Side chains at the interface of a minibinder and a DUF3244 protein

The starting design is a 71-residue minibinder with three helices, modelled against a DUF3244 domain-containing protein from Clostridium. Its first and third helices lie across the target's strands, while its second meets a helical stretch near the target's N terminus. All structures and binding effects described here are computed, and none is measured.

Target sequence: MKKLKKLIIYTFIILSIITNTSINANAHASEPVPTAKIYTEGIYHFDKSIGKKVTLKLITPQKPITVIIIEDEHDKLKYYFNLNKNIPLTDVFLDIPISKHTVLLEGPGQLSLTFEE

Starting binder sequence: SAEVQFYLELIAALGRVLAGYGPPTPAQIRKAEEAQEKLQGMNEDEQLAYLKELAQETIREIKAIQKEINQ

Modelled complex:
Amino acid sequence: MKKLKKLIIYTFIILSIITNTSINANAHASEPVPTAKIYTEGIYHFDKSIGKKVTLKLITPQKPITVIIIEDEHDKLKYYFNLNKNIPLTDVFLDIPISKHTVLLEGPGQLSLTFEE
Amino acid sequence: SAEVQFYLELIAALGRVLAGYGPPTPAQIRKAEEAQEKLQGMNEDEQLAYLKELAQETIREIKAIQKEINQ
Repeated sequence: MKKLKKLIIYTFIILSIITNTSINANAHASEPVPTAKIYTEGIYHFDKSIGKKVTLKLITPQKPITVIIIEDEHDKLKYYFNLNKNIPLTDVFLDIPISKHTVLLEGPGQLSLTFEE
Repeated sequence: SAEVQFYLELIAALGRVLAGYGPPTPAQIRKAEEAQEKLQGMNEDEQLAYLKELAQETIREIKAIQKEINQ
């Protein structure tokens, strides 16, 4: 058990390094697509959004995506969850506007975001 | 433990996001190698404390990239 879990950990760390080295292009955060508000893997900051309720909807039922929301001022993890075919839609509620957070998306999926107060 | 596994999965996800922004720096490679070696010698309580700190440091790296993009 301990050895298998340690091996999985080392594989993830090594895989992150190897994957980055194997991609020779300037790999960048996916910029928001202007036409559909569809987001893919990357680092996002929504400077103009004042909402405190974020609705996240998985557009790609067969392709999951992990969502990580960090509060900017204290670099504090606020949310960490996965959207997948079993959980394709969720709401998150924030104490301060989404514009004061950094949103990270990890994985092959695509999602849409809606901001409300 | 479930807590150790949580932080391991979190760090892996953070690392994959970082990997999208360019090749790993020599400092990142050394940190990953050091983490492998240190974790092998630690008990669960030590691993949890170390992984919490590593996750926080990785979050700071991500935030630095985000600030560079916006500035």

On the binder's first helix, Phe6 and Leu10 rest against target Leu77 and Tyr80, Arg16 pairs with target Glu106, and Val17 and Tyr21 meet target Ile43. The third helix covers target Ile43, Ile70 and Leu104 and reaches the acidic Asp72 and Asp75. Each mutant is compared with the parent sequence, meaning the best design so far.

Binder Gln28, in the second helix, has no steady contact with the target. What consequence does Q28K have for binding? Predicted binding becomes stronger, and Q28K enters the parent sequence. The lysine only grazes target Ile18, the binder shifts, and some contacts with target Ile17 and Asp72 are lost. These changes do not explain the gain.

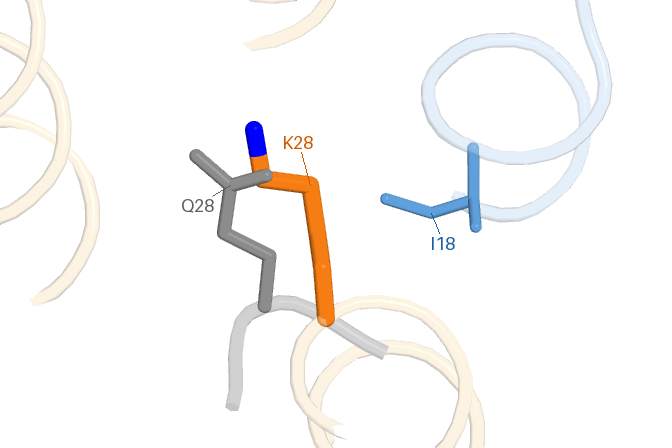
Q28K beside target Ile18, with the old side chain in gray, the new one in orange and the target residue in blue. Only one of the repeated predictions is pictured each time, with dashes for its possible hydrogen bonds; a bond that most other predictions lack is treated as absent in the text.

Binder Arg16, in the first helix, lies against target Glu106 and forms a salt bridge with it. Is binding worse or better with R16D? Far worse, by prediction, and Arg16 stays. The mutant cannot be placed reliably on the target. A likely reason is that aspartate removes the bridge and puts a negative charge beside an acidic residue.

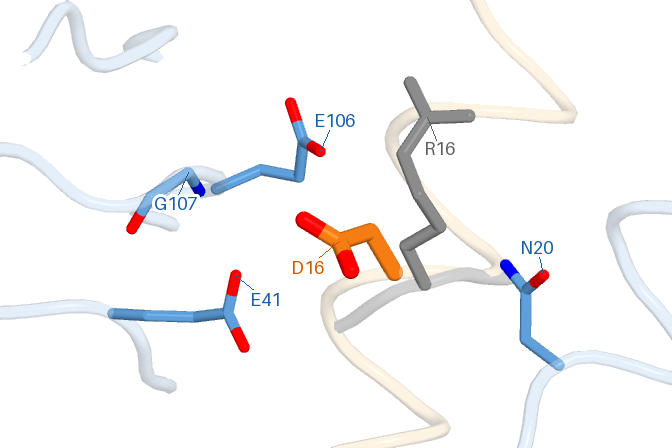
R16D laid onto the parent's pose, with target Asn20, Glu41 and Glu106.

Binder Leu10, also in the first helix, rests against target Tyr80. Is there any binding benefit from L10V? None. It is a large predicted liability, so leucine is kept. Valine touches target Leu77 and Tyr80, but farther away, target Ile43 loses its backbone hydrogen bond with binder Tyr21 and its contact with binder Ile65. The shorter, beta-branched side chain may seat the helix less well, despite some new contacts elsewhere.

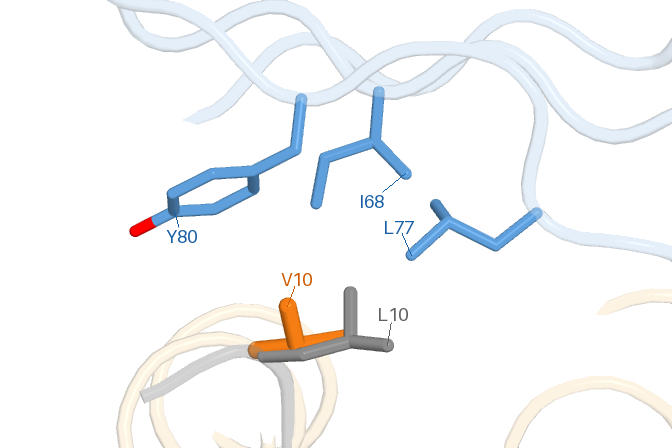
L10V with target Ile68, Leu77 and Tyr80.

Binder Gln40, in the second helix, has no lasting partner on the target. What does Q40K do to binding? Predicted binding is essentially unchanged, and the parent sequence stands. Lysine finds no partner either, which probably explains why its charge matters so little.

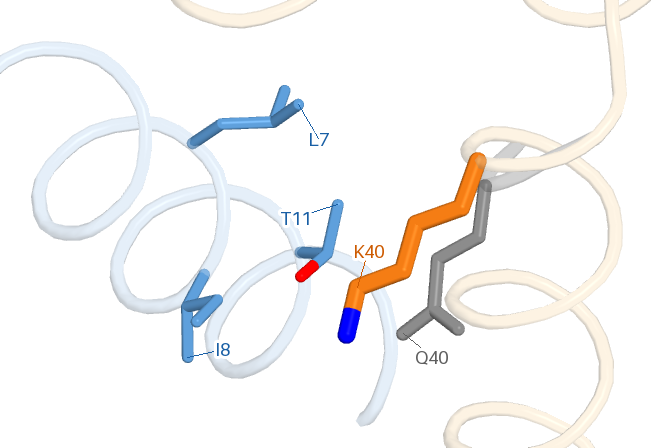
Q40K with target Leu7, Ile8 and Thr11.

R16K keeps a positive charge where binder Arg16 bridges to target Glu106. Is binding worse or better? Far worse in the prediction, and arginine is retained. This mutant has no dependable modelled position. Since both aspartate and lysine fail, the site seems to need more than charge, perhaps arginine's reach and its flat guanidinium group, which can engage both oxygens of a carboxylate.

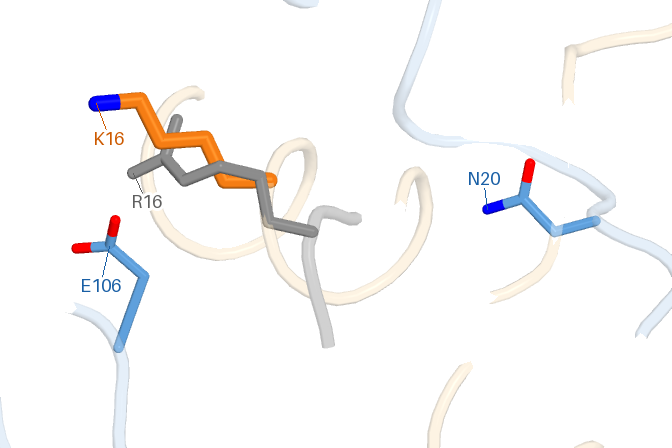
R16K with target Asn20 and Glu106.

Binder Ile59, in the third helix, sits against target Ile70 and Asp75. Does I59V bring any benefit? None. It carries a heavy predicted cost and is dropped. The mutant's placement is too uncertain to show new contacts. Valine is only one carbon smaller, which suggests that isoleucine's full length is needed to fill the space beside target Ile70.

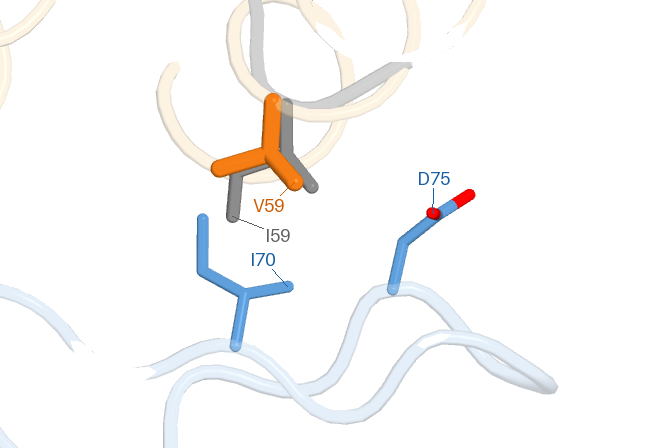
I59V with target Ile70 and Asp75.

Binder Leu14, in the first helix, only brushes target Ile68 and Leu104. What consequence does L14M have? Computed binding becomes stronger, and L14M joins Q28K in the parent sequence. Methionine settles against target Leu104. As the pose shifts, binder Leu10 gains target Ile68, and binder Val17 gains target Gly42 and Leu104. A longer, flexible side chain plausibly fits this hydrophobic surface better and helps its neighbours settle.

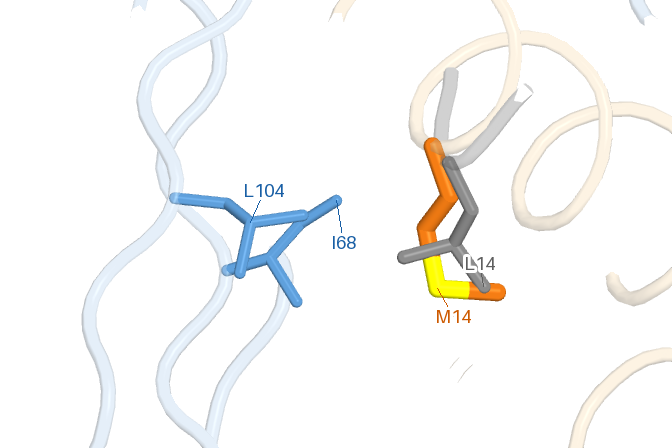
L14M with target Ile68 and Leu104.

Binder Leu10 now touches target Ile68 and Tyr80, and its backbone hydrogen bonds to that tyrosine. Is binding worse or better with L10W? Predicted binding is worse, and Leu10 remains. Tryptophan meets target Ile68 and Leu77 but gives up Tyr80, and in the shifted pose binder Ala19 loses target Asn20. With valine apparently too small and tryptophan too bulky, this site seems sized for leucine.

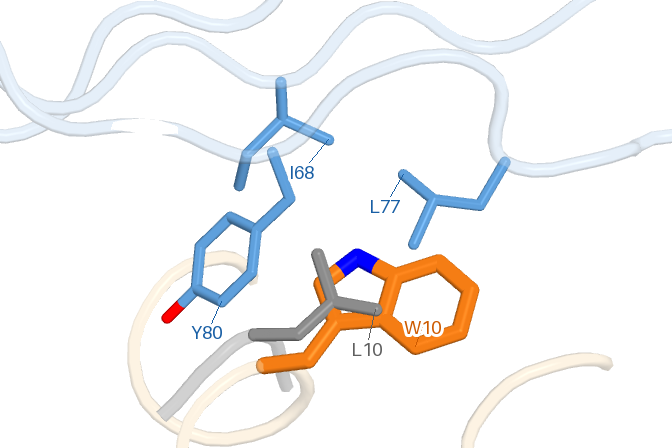
L10W with target Ile68, Leu77 and Tyr80.

Binder Leu8, in the first helix, lies against target Ile9, Tyr10 and Ile13. Is there any benefit from L8A? No benefit and no harm are predicted, and the parent sequence is unchanged. Alanine keeps only a faint touch on target Ile9, and the pose moves. The leucine's contacts therefore seem to contribute little.

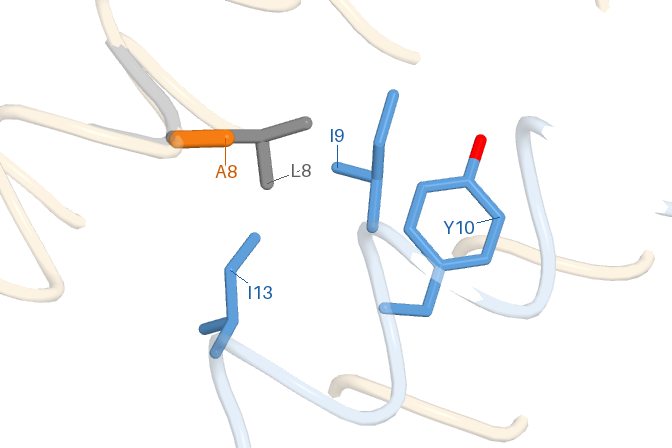
L8A with target Ile9, Tyr10 and Ile13.

L8Y puts an aromatic ring where the same leucine meets target Ile9, Tyr10 and Ile13. What does this do to binding? Modelled binding stays about level, so Leu8 is kept. Tyrosine leans on target Ile13. Tolerance of both small and large side chains suggests a loosely fitted part of the interface.

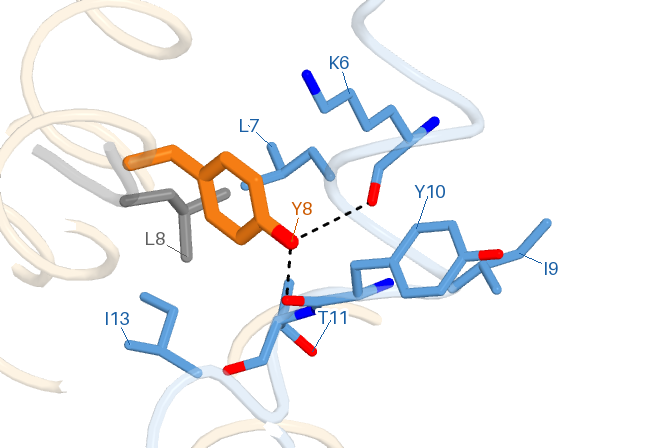
L8Y with nearby target residues, including Ile9, Tyr10 and Ile13.

Binder Lys28 now makes only glancing contact with target Asn20. Is binding worse or better with K28N? Neither, by prediction, and Lys28 stays. Asparagine rests against target Ile18, while the pose shifts and binder Leu39 loses target Tyr10. Because a neutral residue does about as well, positive charge does not appear necessary here.

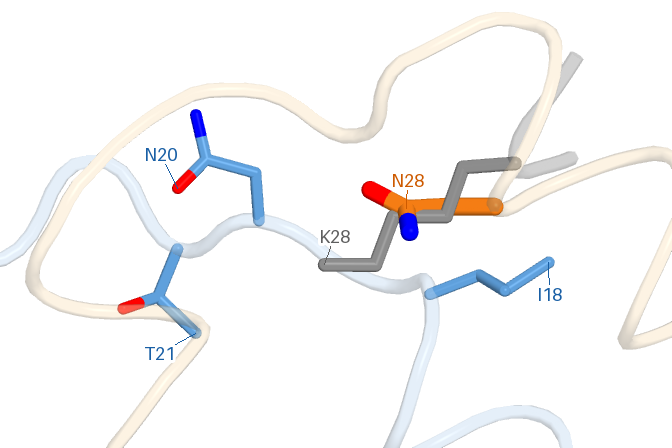
K28N with target Ile18, Asn20 and Thr21.

Binder Lys63, in the third helix, forms salt bridges with target Asp72 and Asp75, hydrogen bonds to the Asp72 backbone and touches target Thr102. Does K63H offer any benefit? The prediction shows neither gain nor harm, and lysine is retained. Histidine touches the same residues and hydrogen bonds to both aspartates, which may compensate for the lost salt bridges.

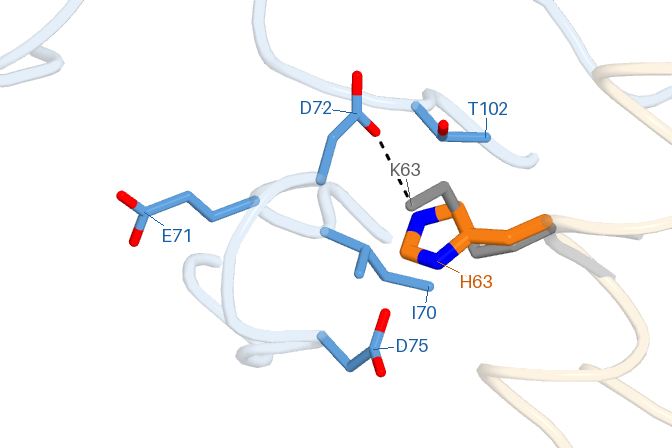
K63H with nearby target residues, including Asp72, Asp75 and Thr102.

Binder Val17, in the first helix, nestles among target Gly42, Ile43, Leu104 and Glu106. What consequence does V17H have? Predicted binding becomes much weaker, and valine stays. Histidine keeps those neighbours except Glu106, but the binder shifts. Although contacts form elsewhere, binder Ala13 and Arg16 lose their packing against target Glu106, and binder Met14 leaves target Leu104. The larger, polar ring probably pries the helix out of a close fit.

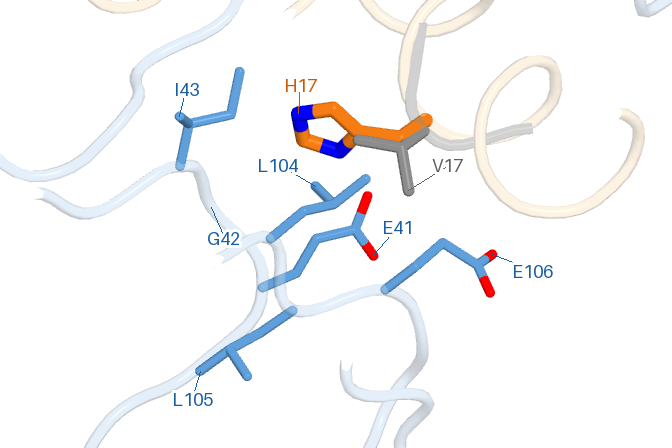
V17H with the parent binder laid onto the new pose, showing target residues including Gly42, Ile43, Leu104 and Glu106.

Binder Glu61, in the third helix, makes no persistent target contact. Is binding worse or better with E61D? Neither; computed binding is about the same, and the substitution is set aside. The pose shifts, but aspartate also stays clear of the target, consistent with a position outside the interface.

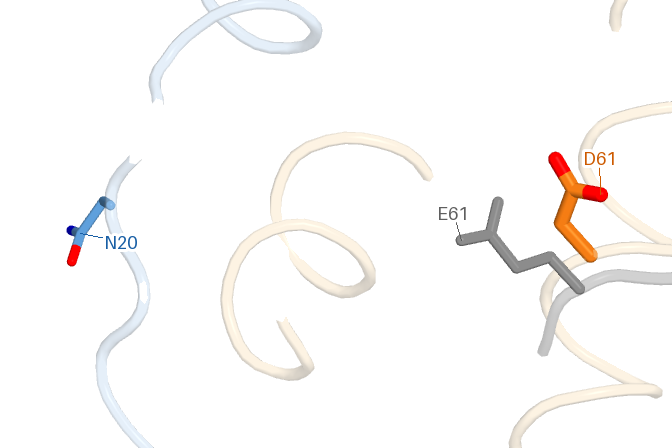
E61D with target Asn20.

Binder Gln36, in the second helix, touches target Ile14. Is there any benefit from Q36Y? No benefit or harm is predicted, so glutamine remains. Tyrosine keeps the contact with target Ile14 and adds target Tyr10. Extra packing along this stretch of the target apparently earns little.

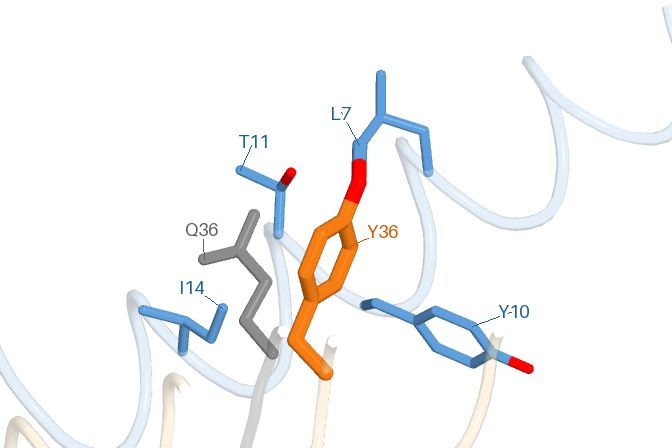
Q36Y with target Leu7, Tyr10, Thr11 and Ile14.

In the current parent sequence, binder Gln40 reaches target Leu7. What does Q40L do to binding? Predicted binding hardly changes, and Gln40 is kept. Leucine makes no steady target contact despite its hydrophobic character. As with lysine earlier, the result suggests that little depends on this side chain.

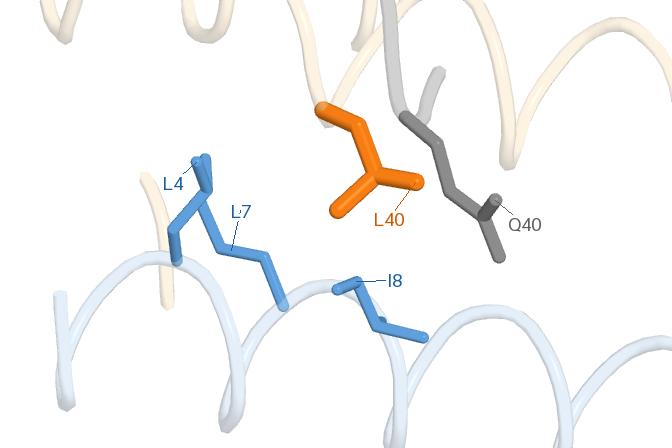
Q40L with target Leu4, Leu7 and Ile8.

Binder Gly15, in the first helix, is just within reach of target Ser16 and Asn20. Is binding worse or better with G15Q? Better, by prediction, and G15Q is carried forward. Glutamine only skims target Ile17, and binder Ala19 loses its contacts with target Asn20, so the interface does not explain the gain. One possibility is that replacing flexible glycine steadies the helix carrying Met14, Arg16 and Val17.

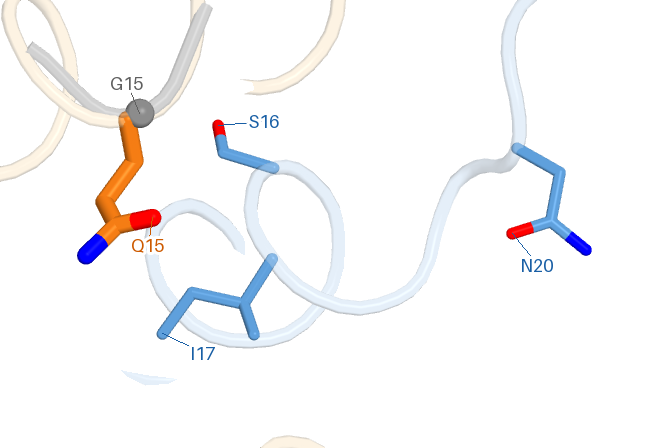
G15Q with target Ser16, Ile17 and Asn20.

Binder Leu8 now rests against target Tyr10. Does L8I bring any benefit? It is predicted neither to help nor to hurt, and leucine stays. Isoleucine touches target Tyr10 and Ile13, while binder Pro24 loses target Ile18. Like alanine and tyrosine, it points to a permissive position.

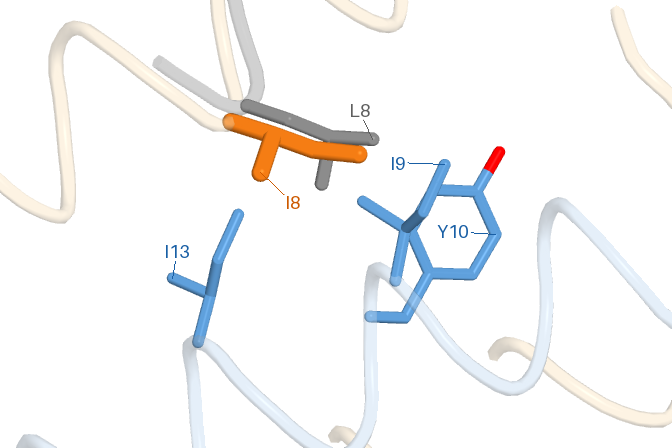
L8I with target Ile9, Tyr10 and Ile13.

The best design of the series carries L14M+G15Q+Q28K. Its predicted binding is far better than that of the starting design, and its interface is modelled with confidence.

Final binder sequence: SAEVQFYLELIAAMQRVLAGYGPPTPAKIRKAEEAQEKLQGMNEDEQLAYLKELAQETIREIKAIQKEINQ

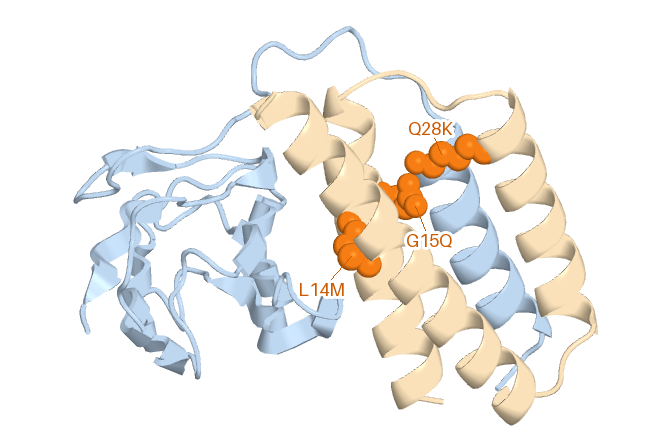
The whole final complex, with the target in pale blue, the binder in pale orange and the side chains changed by L14M+G15Q+Q28K as orange spheres.

The predictions favor a binder whose first and third helices fit closely over the target's strands. On the first helix, they favor leucine at position 10 against target Ile68, Leu77 and Tyr80, methionine at 14 against target Leu104, and compact valine at 17 beside target Gly42 and Ile43. Position 16 calls for arginine, which in the final model bridges to target Glu41 and Glu106. Binder Tyr21 adds hydrogen bonds to the backbone of target His28 and Ile43, though no mutant tests it.

On the third helix, the predictions favor isoleucine at 59 against target Ile70, and a hydrogen bond donor, lysine or histidine, at 63 facing target Asp72 and Asp75. They also prefer glutamine to glycine at binder position 15 and lysine to glutamine at 28, where asparagine serves about as well, although direct contacts explain neither preference. Binder positions 8, 36, 40 and 61 are indifferent to the substitutions tried. What the predictions warn against is disturbing the close fit on the strands: shrinking or enlarging binder Leu10, shortening Ile59, putting a bulky polar ring in place of Val17, or replacing Arg16, even with another positive residue.